The target is adenylate kinase from the Fusarium solani species complex, and the binder is a 71-residue minibinder.

Target sequence: MTEPKLIPTSEKLIFIGMLGGPGSGKSSQCRLLAQTFKVEHVSVGDLLWAEMNREGSPHAATIRGNMMEGTIGSKELTVGLLKSHIRQRLEHGMRAFIIDGFPRDIVQLQHFEVEVGALECLIHLDCPNETLMHRLSPRGRFDDQVETIRGRLRTFNTITSEAIEYFRGEGKLKVLNGDQAMEMVQEQLRGIIEGVAELRQTS

Starting binder sequence: DIEKLKEVVKKFDGIPKSLADMVLYILDKPNDVDEIIKRLINLMDYFGDDNEEKLKKLYDALVFAIKEMEE

A model of the two together, with the target as the first chain:
Amino acid sequence: MTEPKLIPTSEKLIFIGMLGGPGSGKSSQCRLLAQTFKVEHVSVGDLLWAEMNREGSPHAATIRGNMMEGTIGSKELTVGLLKSHIRQRLEHGMRAFIIDGFPRDIVQLQHFEVEVGALECLIHLDCPNETLMHRLSPRGRFDDQVETIRGRLRTFNTITSEAIEYFRGEGKLKVLNGDQAMEMVQEQLRGIIEGVAELRQTS
Amino acid sequence: DIEKLKEVVKKFDGIPKSLADMVLYILDKPNDVDEIIKRLINLMDYFGDDNEEKLKKLYDALVFAIKEMEE
Repeated sequence: MTEPKLIPTSEKLIFIGMLGGPGSGKSSQCRLLAQTFKVEHVSVGDLLWAEMNREGSPHAATIRGNMMEGTIGSKELTVGLLKSHIRQRLEHGMRAFIIDGFPRDIVQLQHFEVEVGALECLIHLDCPNETLMHRLSPRGRFDDQVETIRGRLRTFNTITSEAIEYFRGEGKLKVLNGDQAMEMVQEQLRGIIEGVAELRQTS
Repeated sequence: DIEKLKEVVKKFDGIPKSLADMVLYILDKPNDVDEIIKRLINLMDYFGDDNEEKLKKLYDALVFAIKEMEE
């Protein structure tokens, strides 16, 4: 049975996507925004983690395998977890969400739009590959590990590029340089969040 | 060789048992070092701050141990 969309009142709902490569600091930034604004940080990774560890979950083995292989799980699983979490938080008064690690592909995005609602924008925390390699390298000097890390970063960039280009084409992409001090990135993110709320009011 | 890496994980303080078990699972598969590293990076990519920092520290300890063994 298809449930209704998650707009149960006249109040507006705000959904913001957040993407960044491994080591980009996206989750830390989202957490800081949630401390500043009435917005909830929703981590897809944390939702998957909680479901994997939930007693009796029929999805635990699948989630574990997907995490280890770096594969994107089914849209039904990911969006289902998001929908369920968001519905619960609506009951507690939350109306704005930053969805960390979403969307990972166009298929997830389309399913989310059907089941939950549209994203107002996508924020891409863009770090130069050299910075991410340093953050992921244990000592910054393990040259024999560099190509493995570089390979992983190339794969991440390829997987996410379709979703990023979709939002760029719609004029809904916000790109930030992640190779800045945390405070500078946070200041820019704060400006984006304030602007999204204003844009929603005028549209 | 792999048993030394498993001992690093088993003795590592400050991570949840379920997370440690996932890392041990990665180490138990018949993978070369590059594949182990790729899977550890994939695992870090899924977490928020609660586990990401802890897993990064474990990752650093494991990569250090791997480097020592290759010498």

The structures and the effects of every change described here were computed from modelled interfaces; none was measured by experiment.

The first step made two swaps in the binder's third helix, I37K and D45Q. Together they were predicted to improve binding, and both were carried forward into the template, meaning the best design so far. The starting design had given no pose clear enough to read, so there are no earlier contacts to compare. In the new model, the binder's K37 formed a salt bridge with the target's D144 and lay against Q145, while the side chain of Q45 hydrogen-bonded to the backbone of the target's G70. A likely reason is that a positive charge at 37 suits an acidic neighbor better than a greasy isoleucine does, though the two swaps were not tested apart.

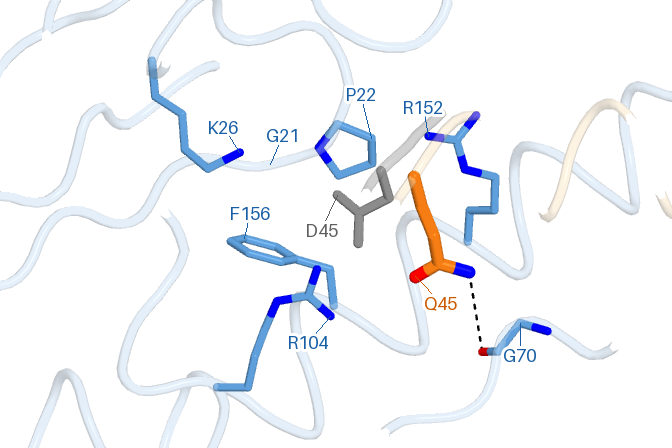
Close-up of D45Q near the target's G70, R104 and F156, with the old side chain in gray, the new one in orange and the target's residues in blue. Only one of the repeated predictions is pictured each time, with dashes for its possible hydrogen bonds; the text goes by what most predictions agree on, which may be fewer bonds.

The next step combined Y25L and I26L in the second helix with I41D in the third. The trio was predicted to impair binding, so the template stayed as it was. In the template, Y25 packed on the target's R64 and M68, I26 on M68, and I41 on F142, Q145 and T148. The changed design gave no pose reliable enough to show what replaced those contacts. The swap at 41 put a charge where a hydrophobic side chain had been packing, which may have contributed, but the step cannot divide the blame among the three.

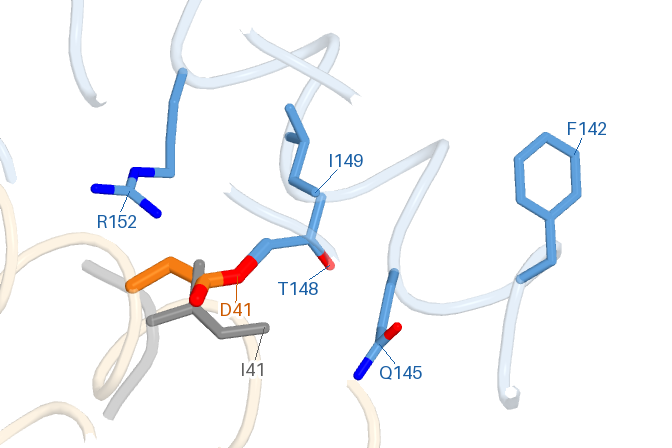
Close-up of I41D, with the target's F142, Q145, T148, I149 and R152.

Y25L came up again, this time with L43Q in the third helix. The pair was predicted to impair binding badly, and neither swap was kept. The binder's Y25 had packed on the target's R64 and M68, and L43 on W49 and M67. Once more the altered complex could not be placed with confidence, so its new contacts are unknown. Glutamine is polar and leucine is not, so L43Q probably fitted poorly against a tryptophan and a methionine; how much Y25L added is unclear.

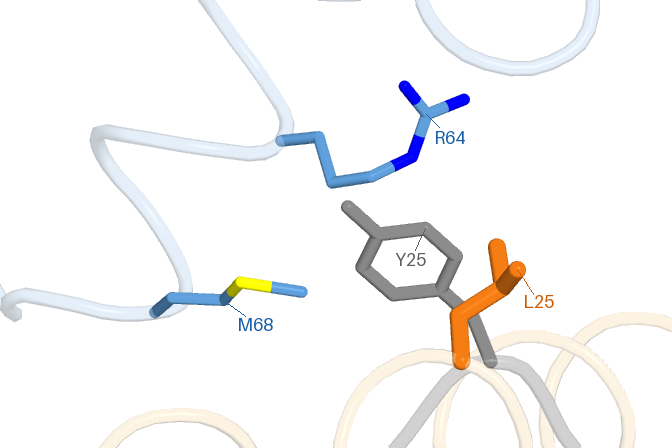
Close-up of Y25L, with the target's R64 and M68.

Two charge changes followed: K38E in the third helix and D50N near the start of the fourth. Together they were predicted to impair binding, and the template was left alone. Neither residue had been doing much in the model. The binder's K38 made only light contact with the target's Q145 and T148, and D50 only grazed R31. No trustworthy pose came back for the changed design. One possible factor is that D50N removed a negative charge lying next to a target arginine, but the contacts do not settle which swap mattered.

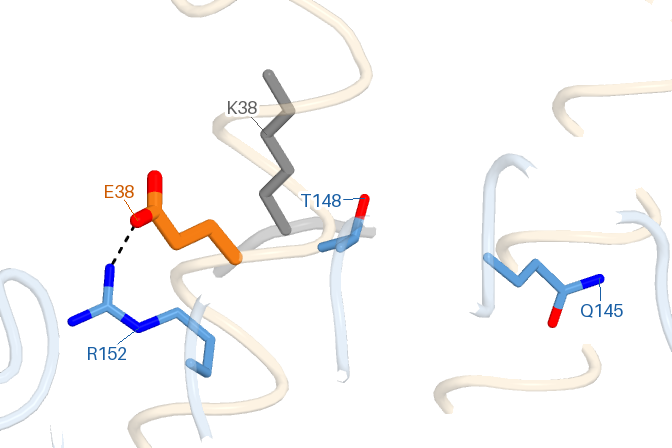
Close-up of K38E, with the target's Q145, T148 and R152.

Next came M44F at the third helix, G48S in the loop after it, and E53S in the fourth helix. This set was predicted to improve binding, and all three swaps joined the template. The binder's M44 had packed on the target's F142, whereas F44 packed on L136. Position 48 stayed a light contact, touching S27 before and both S27 and D46 after, and position 53 had no lasting contact with the target either way. Elsewhere, K37 gained a hydrogen bond to Q145, the side chain of N42 gained one to the backbone of E69, and D49 gained a salt bridge with R31. In exchange, I41 lost its packing on Q145, N42 its packing on E69, and Q45 its hydrogen bond to G70. The new polar contacts may account for the gain, but no single swap can claim it.

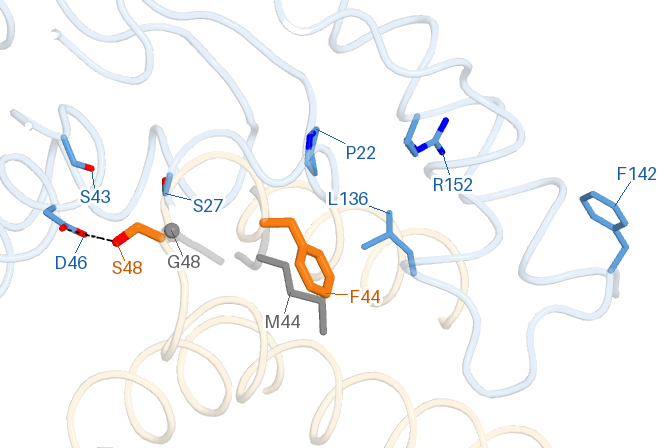
Close-up of M44F and G48S, with the target's S27, D46, L136 and F142 among the residues drawn.

The following step swapped R39S and N42W in the third helix and K67Q in the fourth. The combination was predicted to impair binding severely, and the template did not change. All three original residues had clear polar roles. The binder's R39 packed on the target's M68 and formed a salt bridge with E69; N42 hydrogen-bonded through its side chain to the backbone of M68 and E69 and packed on G70; K67 formed a salt bridge with D143. The new design had no dependable pose. Serine and glutamine carry no charge to pair with E69 and D143, which probably hurt, though the share owed to each swap is unknown.

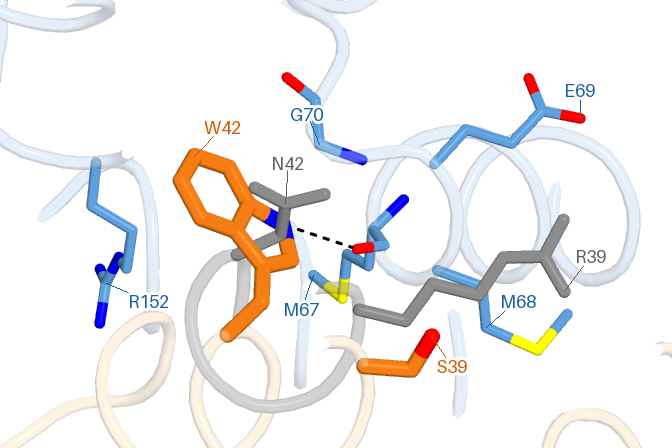
Close-up of R39S and N42W, with the target's M67, M68, E69, G70 and R152.

I66E, near the end of the fourth helix, was tried alone. It was predicted to impair binding and was not adopted. Position 66 had no steady contact with the target before or after, so the effect did not come from a direct contact there. The losses were elsewhere on the binder: S18 no longer packed on the target's W49, and M22 and K29 no longer packed on M68. The contacts do not explain how a swap at 66 led to this. It may be that a charge in place of a hydrophobic residue disturbed the binder itself.

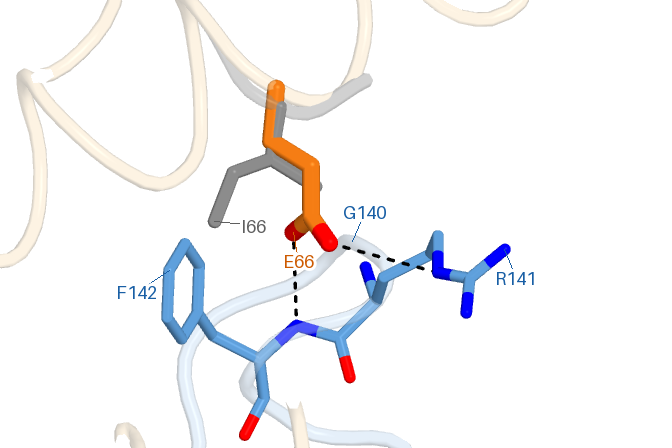
Close-up of I66E with the old binder laid onto the new pose, showing the target's G140, R141 and F142.

The next step returned to two positions changed earlier, with K37Q and F44L, both in the third helix. The pair was predicted to impair binding strongly, so K37 and F44 remained. In the template, K37 hydrogen-bonded to the target's Q145 and packed on it, while F44 packed on L136. The changed pair gave no pose that could be trusted. Glutamine loses the positive charge of lysine and leucine loses the aromatic ring of phenylalanine; either loss could matter, and they were not separated.

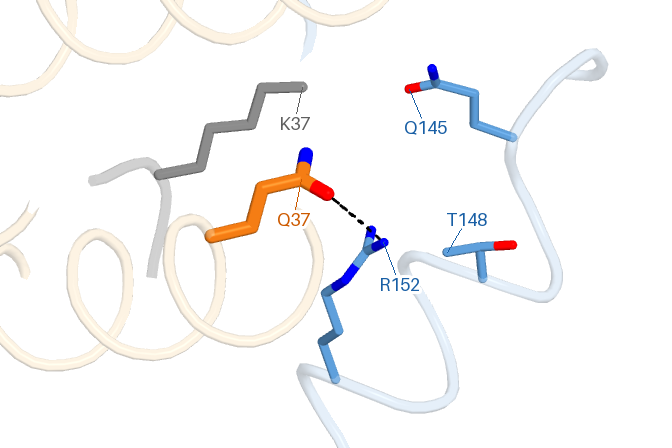
Close-up of K37Q, with the target's Q145, T148 and R152.

M22F in the second helix and K38R in the third were then tried together. They were predicted to leave binding about unchanged, and the template kept M22 and K38. The binder's M22 had packed on the target's W49, M52, R64 and M68; F22 held the first three and touched M67 instead of M68. R38 brushed T148, where K38 had had no steady contact. Three contacts elsewhere disappeared: K37 with Q145, D49 with S28, and V63 with Q145. Both swaps kept the general character of the side chain, large and hydrophobic at 22 and positive at 38, which fits the small effect.

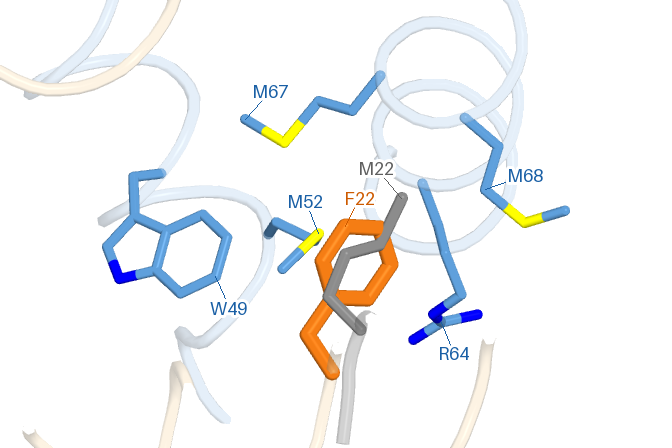
Close-up of M22F, with the target's W49, M52, R64, M67 and M68.

A single swap in the loop after the third helix, F47I, came next. It was predicted to improve binding by a wide margin, and I47 became part of the template. Both side chains packed on the target's W49, so the direct contact barely explains the size of the effect. The neighbors changed more. The backbone of Y46 now hydrogen-bonded to W49, and D49 packed on G25 while its backbone hydrogen-bonded to S27. K37 lost its contacts with Q145, and K29 its packing on M68. Perhaps the smaller isoleucine let the surrounding loop sit closer to the target. Because nothing else was changed, the predicted gain does belong to this swap.

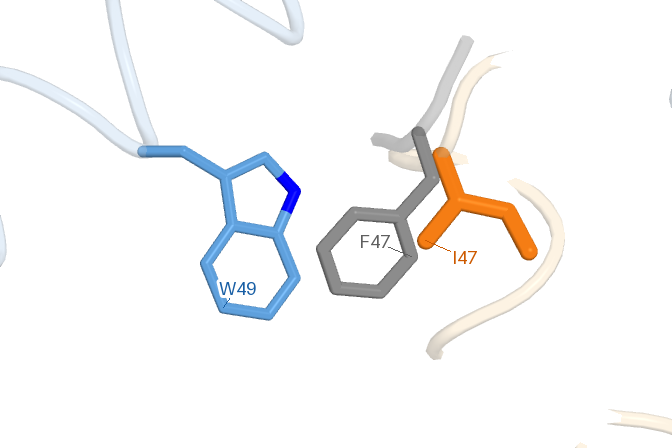
Close-up of F47I, with the target's W49.

D50G, at the start of the fourth helix, was also tested alone. It was predicted to impair binding, and D50 stayed. The binder's D50 had formed a salt bridge with the target's R31, and G50 made no steady contact. D49 also lost its hydrogen bonds to S27, and K56 its packing on S137. The simplest reading is that the acidic side chain was useful opposite the arginine, which also fits the poor showing of D50N in its earlier pairing.

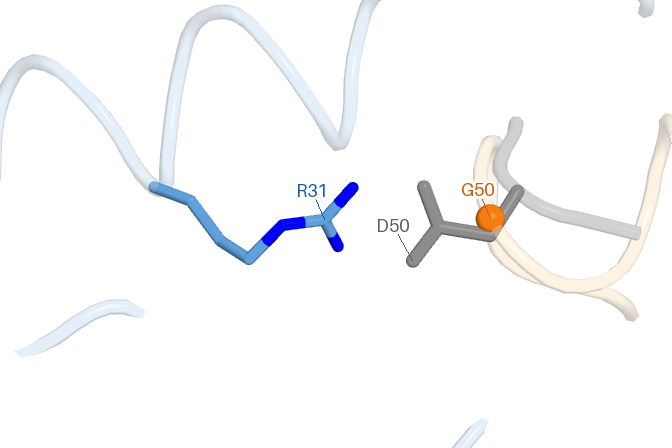
Close-up of D50G, with the target's R31.

S18E in the second helix and Q45G in the third formed the next step. They were predicted to impair binding severely, and the template was unchanged. S18 had packed on the target's W49; E18 did too, and added a salt bridge with R64. Q45 had lightly touched P22, G70, R104 and R152, of which G45 kept only R104. The whole binder also settled into a different pose. The extra salt bridge evidently did not make up for the rest, and glycine's lack of a side chain may be part of the reason.

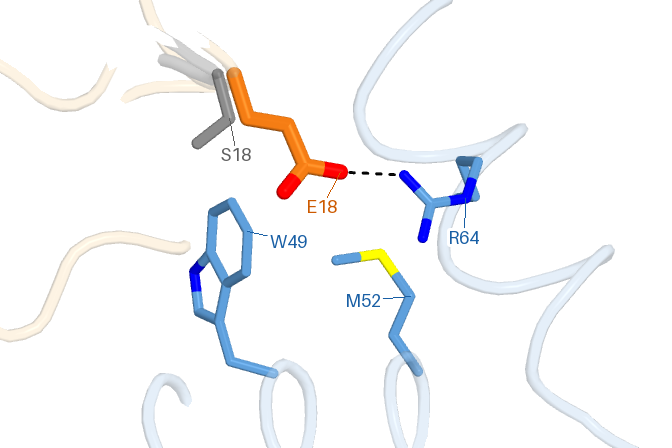
Close-up of S18E with the old binder laid onto the new pose, showing the target's W49, M52 and R64.

The same two positions were then given tyrosines, S18Y and Q45Y. Binding was predicted to stay about the same, and the serine and glutamine were retained. Y18 packed on the target's W49, as S18 had. Y45 exchanged a spread of light contacts for packing on P22 and F156. An aromatic side chain seems tolerable beside that proline and phenylalanine, even if it brought no predicted advantage here.

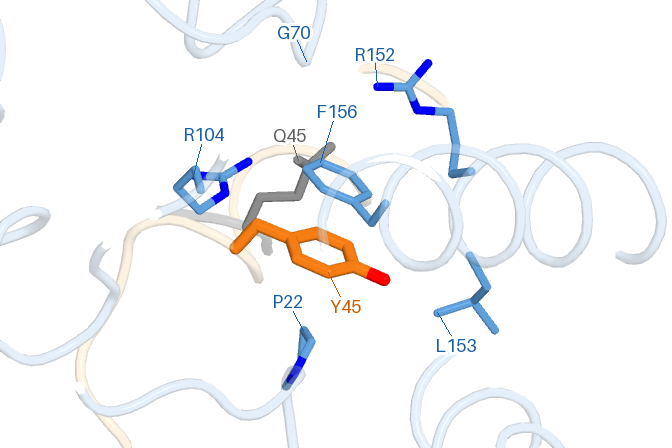
Close-up of Q45Y, with the target's P22, G70, R104, R152, L153 and F156.

Y25L returned, now paired with E52L in the fourth helix. The two were predicted to make little difference, and neither was carried forward. L25 packed on the target's R64 and M68 just as Y25 had. At 52, the side chain's hydrogen bond to the backbone of G23 gave way to packing on L136. K29 regained M68 and Q45 regained its bond to the G70 backbone, while D50 lost its salt bridge with R31. Gains and losses of this kind may roughly cancel, which would fit the flat result.

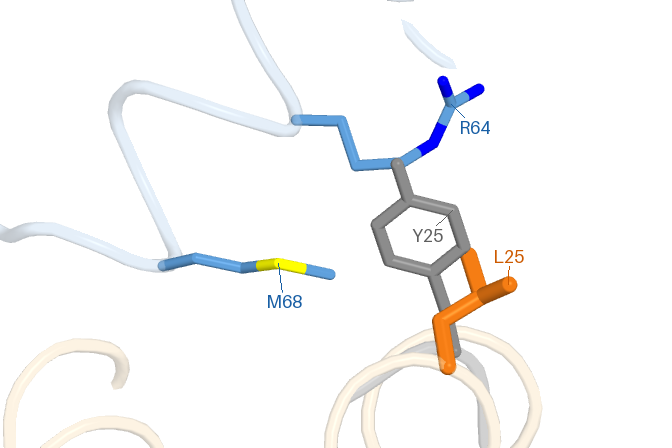
Close-up of Y25L, with the target's R64 and M68.

L40I and I41A, side by side in the third helix, were the next swaps. Together they were predicted to improve binding, and both entered the template. Position 40 had no steady contact with the target in either form. At 41, alanine packed on the target's T148 and I149, as isoleucine had. Nearby, F44 gained packing on I149, Q45 on F156 and E52 on P22; K37 lost its salt bridge with D144, and K56 its packing on S137. Less bulk at 41 may have let its neighbors come closer, but the pair was not split.

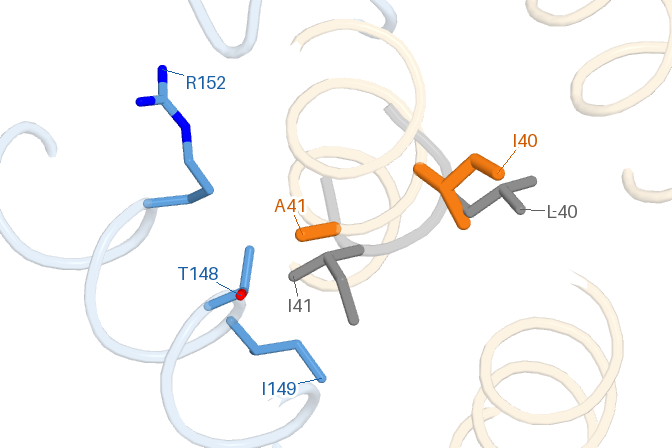
Close-up of L40I and I41A, with the target's T148, I149 and R152.

Two fourth-helix swaps followed, E52H and D60S. They were predicted to impair binding, and E52 and D60 stayed. E52 had packed on the target's P22 and hydrogen-bonded to the backbone of G23; H52 kept P22 and added L136 but lost the hydrogen bond. D60 sat near the like-charged D143 while hydrogen-bonding to Q145, and S60 kept that bond. K37 regained its salt bridge with D144, but K56 lost its own with D143, and D49 its packing on S27. The lost polar contacts may outweigh the relief of like charges near D143.

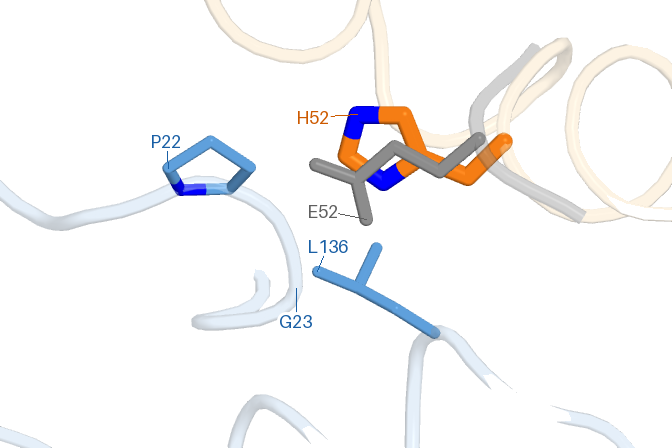
Close-up of E52H, with the target's P22, G23 and L136.

Another step put S18E in the second helix together with Y59H and D60I in the fourth. The set was predicted to impair binding severely, and the template held. E18 still packed on the target's W49, this time without a salt bridge to R64. Y59 had packed on Q145 and I149, and H59 kept only I149. I60 gave up the hydrogen bond to Q145 for packing on L136 and P138. M22 also lost M68, and F44 lost I149. The smaller, more polar histidine may be a weaker partner for this surface, but three swaps moved at once.

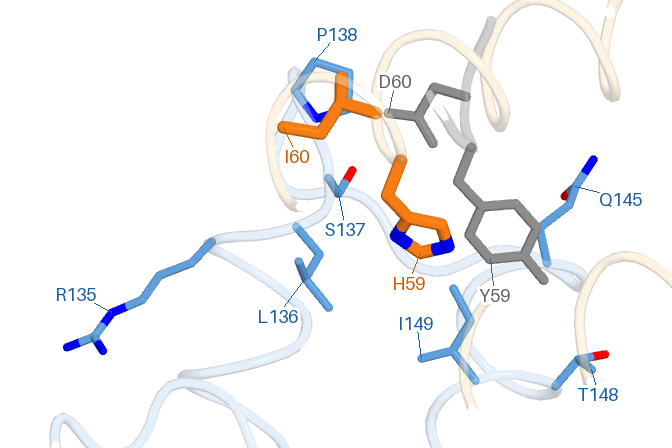
Close-up of Y59H and D60I, with the target's L136, P138, Q145 and I149 among the residues drawn.

The best design overall was therefore the template left by L40I and I41A. It differs from the start by I37K, L40I, I41A, M44F, D45Q, F47I, G48S and E53S, and was predicted to bind far better than the start.

Best binder sequence: DIEKLKEVVKKFDGIPKSLADMVLYILDKPNDVDEIKKRIANLFQYISDDNESKLKKLYDALVFAIKEMEE

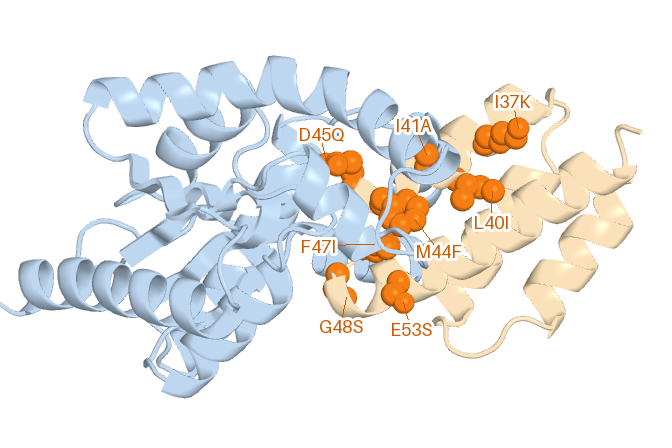
The whole final complex, with the target in pale blue, the binder in pale orange and the side chains that differ from the start as orange spheres.

The predictions favor a binder that covers the target's W49, M67 and M68 with hydrophobic side chains. L19, M22, Y25, I26, L43 and I47 do this in the best model. Position 47 has the clearest support, since isoleucine there was tested alone and far outdid phenylalanine. Methionine or phenylalanine seems to serve at 22, and leucine may replace tyrosine at 25, but a polar residue at 43 looks risky. At 41, near T148 and I149, small alanine is favored and a charge is doubtful.

Around this patch the target asks for matched polar partners. An acid at 50 suits R31, and losing it alone was predicted to cost binding, although the step with Y25L and E52L lost that salt bridge without a clear penalty. R39 opposite E69, K56 opposite D143, and N42 against the backbone of M68 and E69 all look worth keeping, on less direct evidence. Glutamine or tyrosine appears acceptable at 45, where glycine fared badly in company. Keeping E52 and D60 is the cautious choice, as is F44, since their replacements were only ever tested in groups.

What to avoid, on these predictions, is glutamate at 18, which appeared in two badly ranked combinations despite once gaining a salt bridge, and a charge at 66, which did harm without touching the target. A new contact is not enough by itself: what it displaces, and whether the binder keeps its pose, appear to count as much.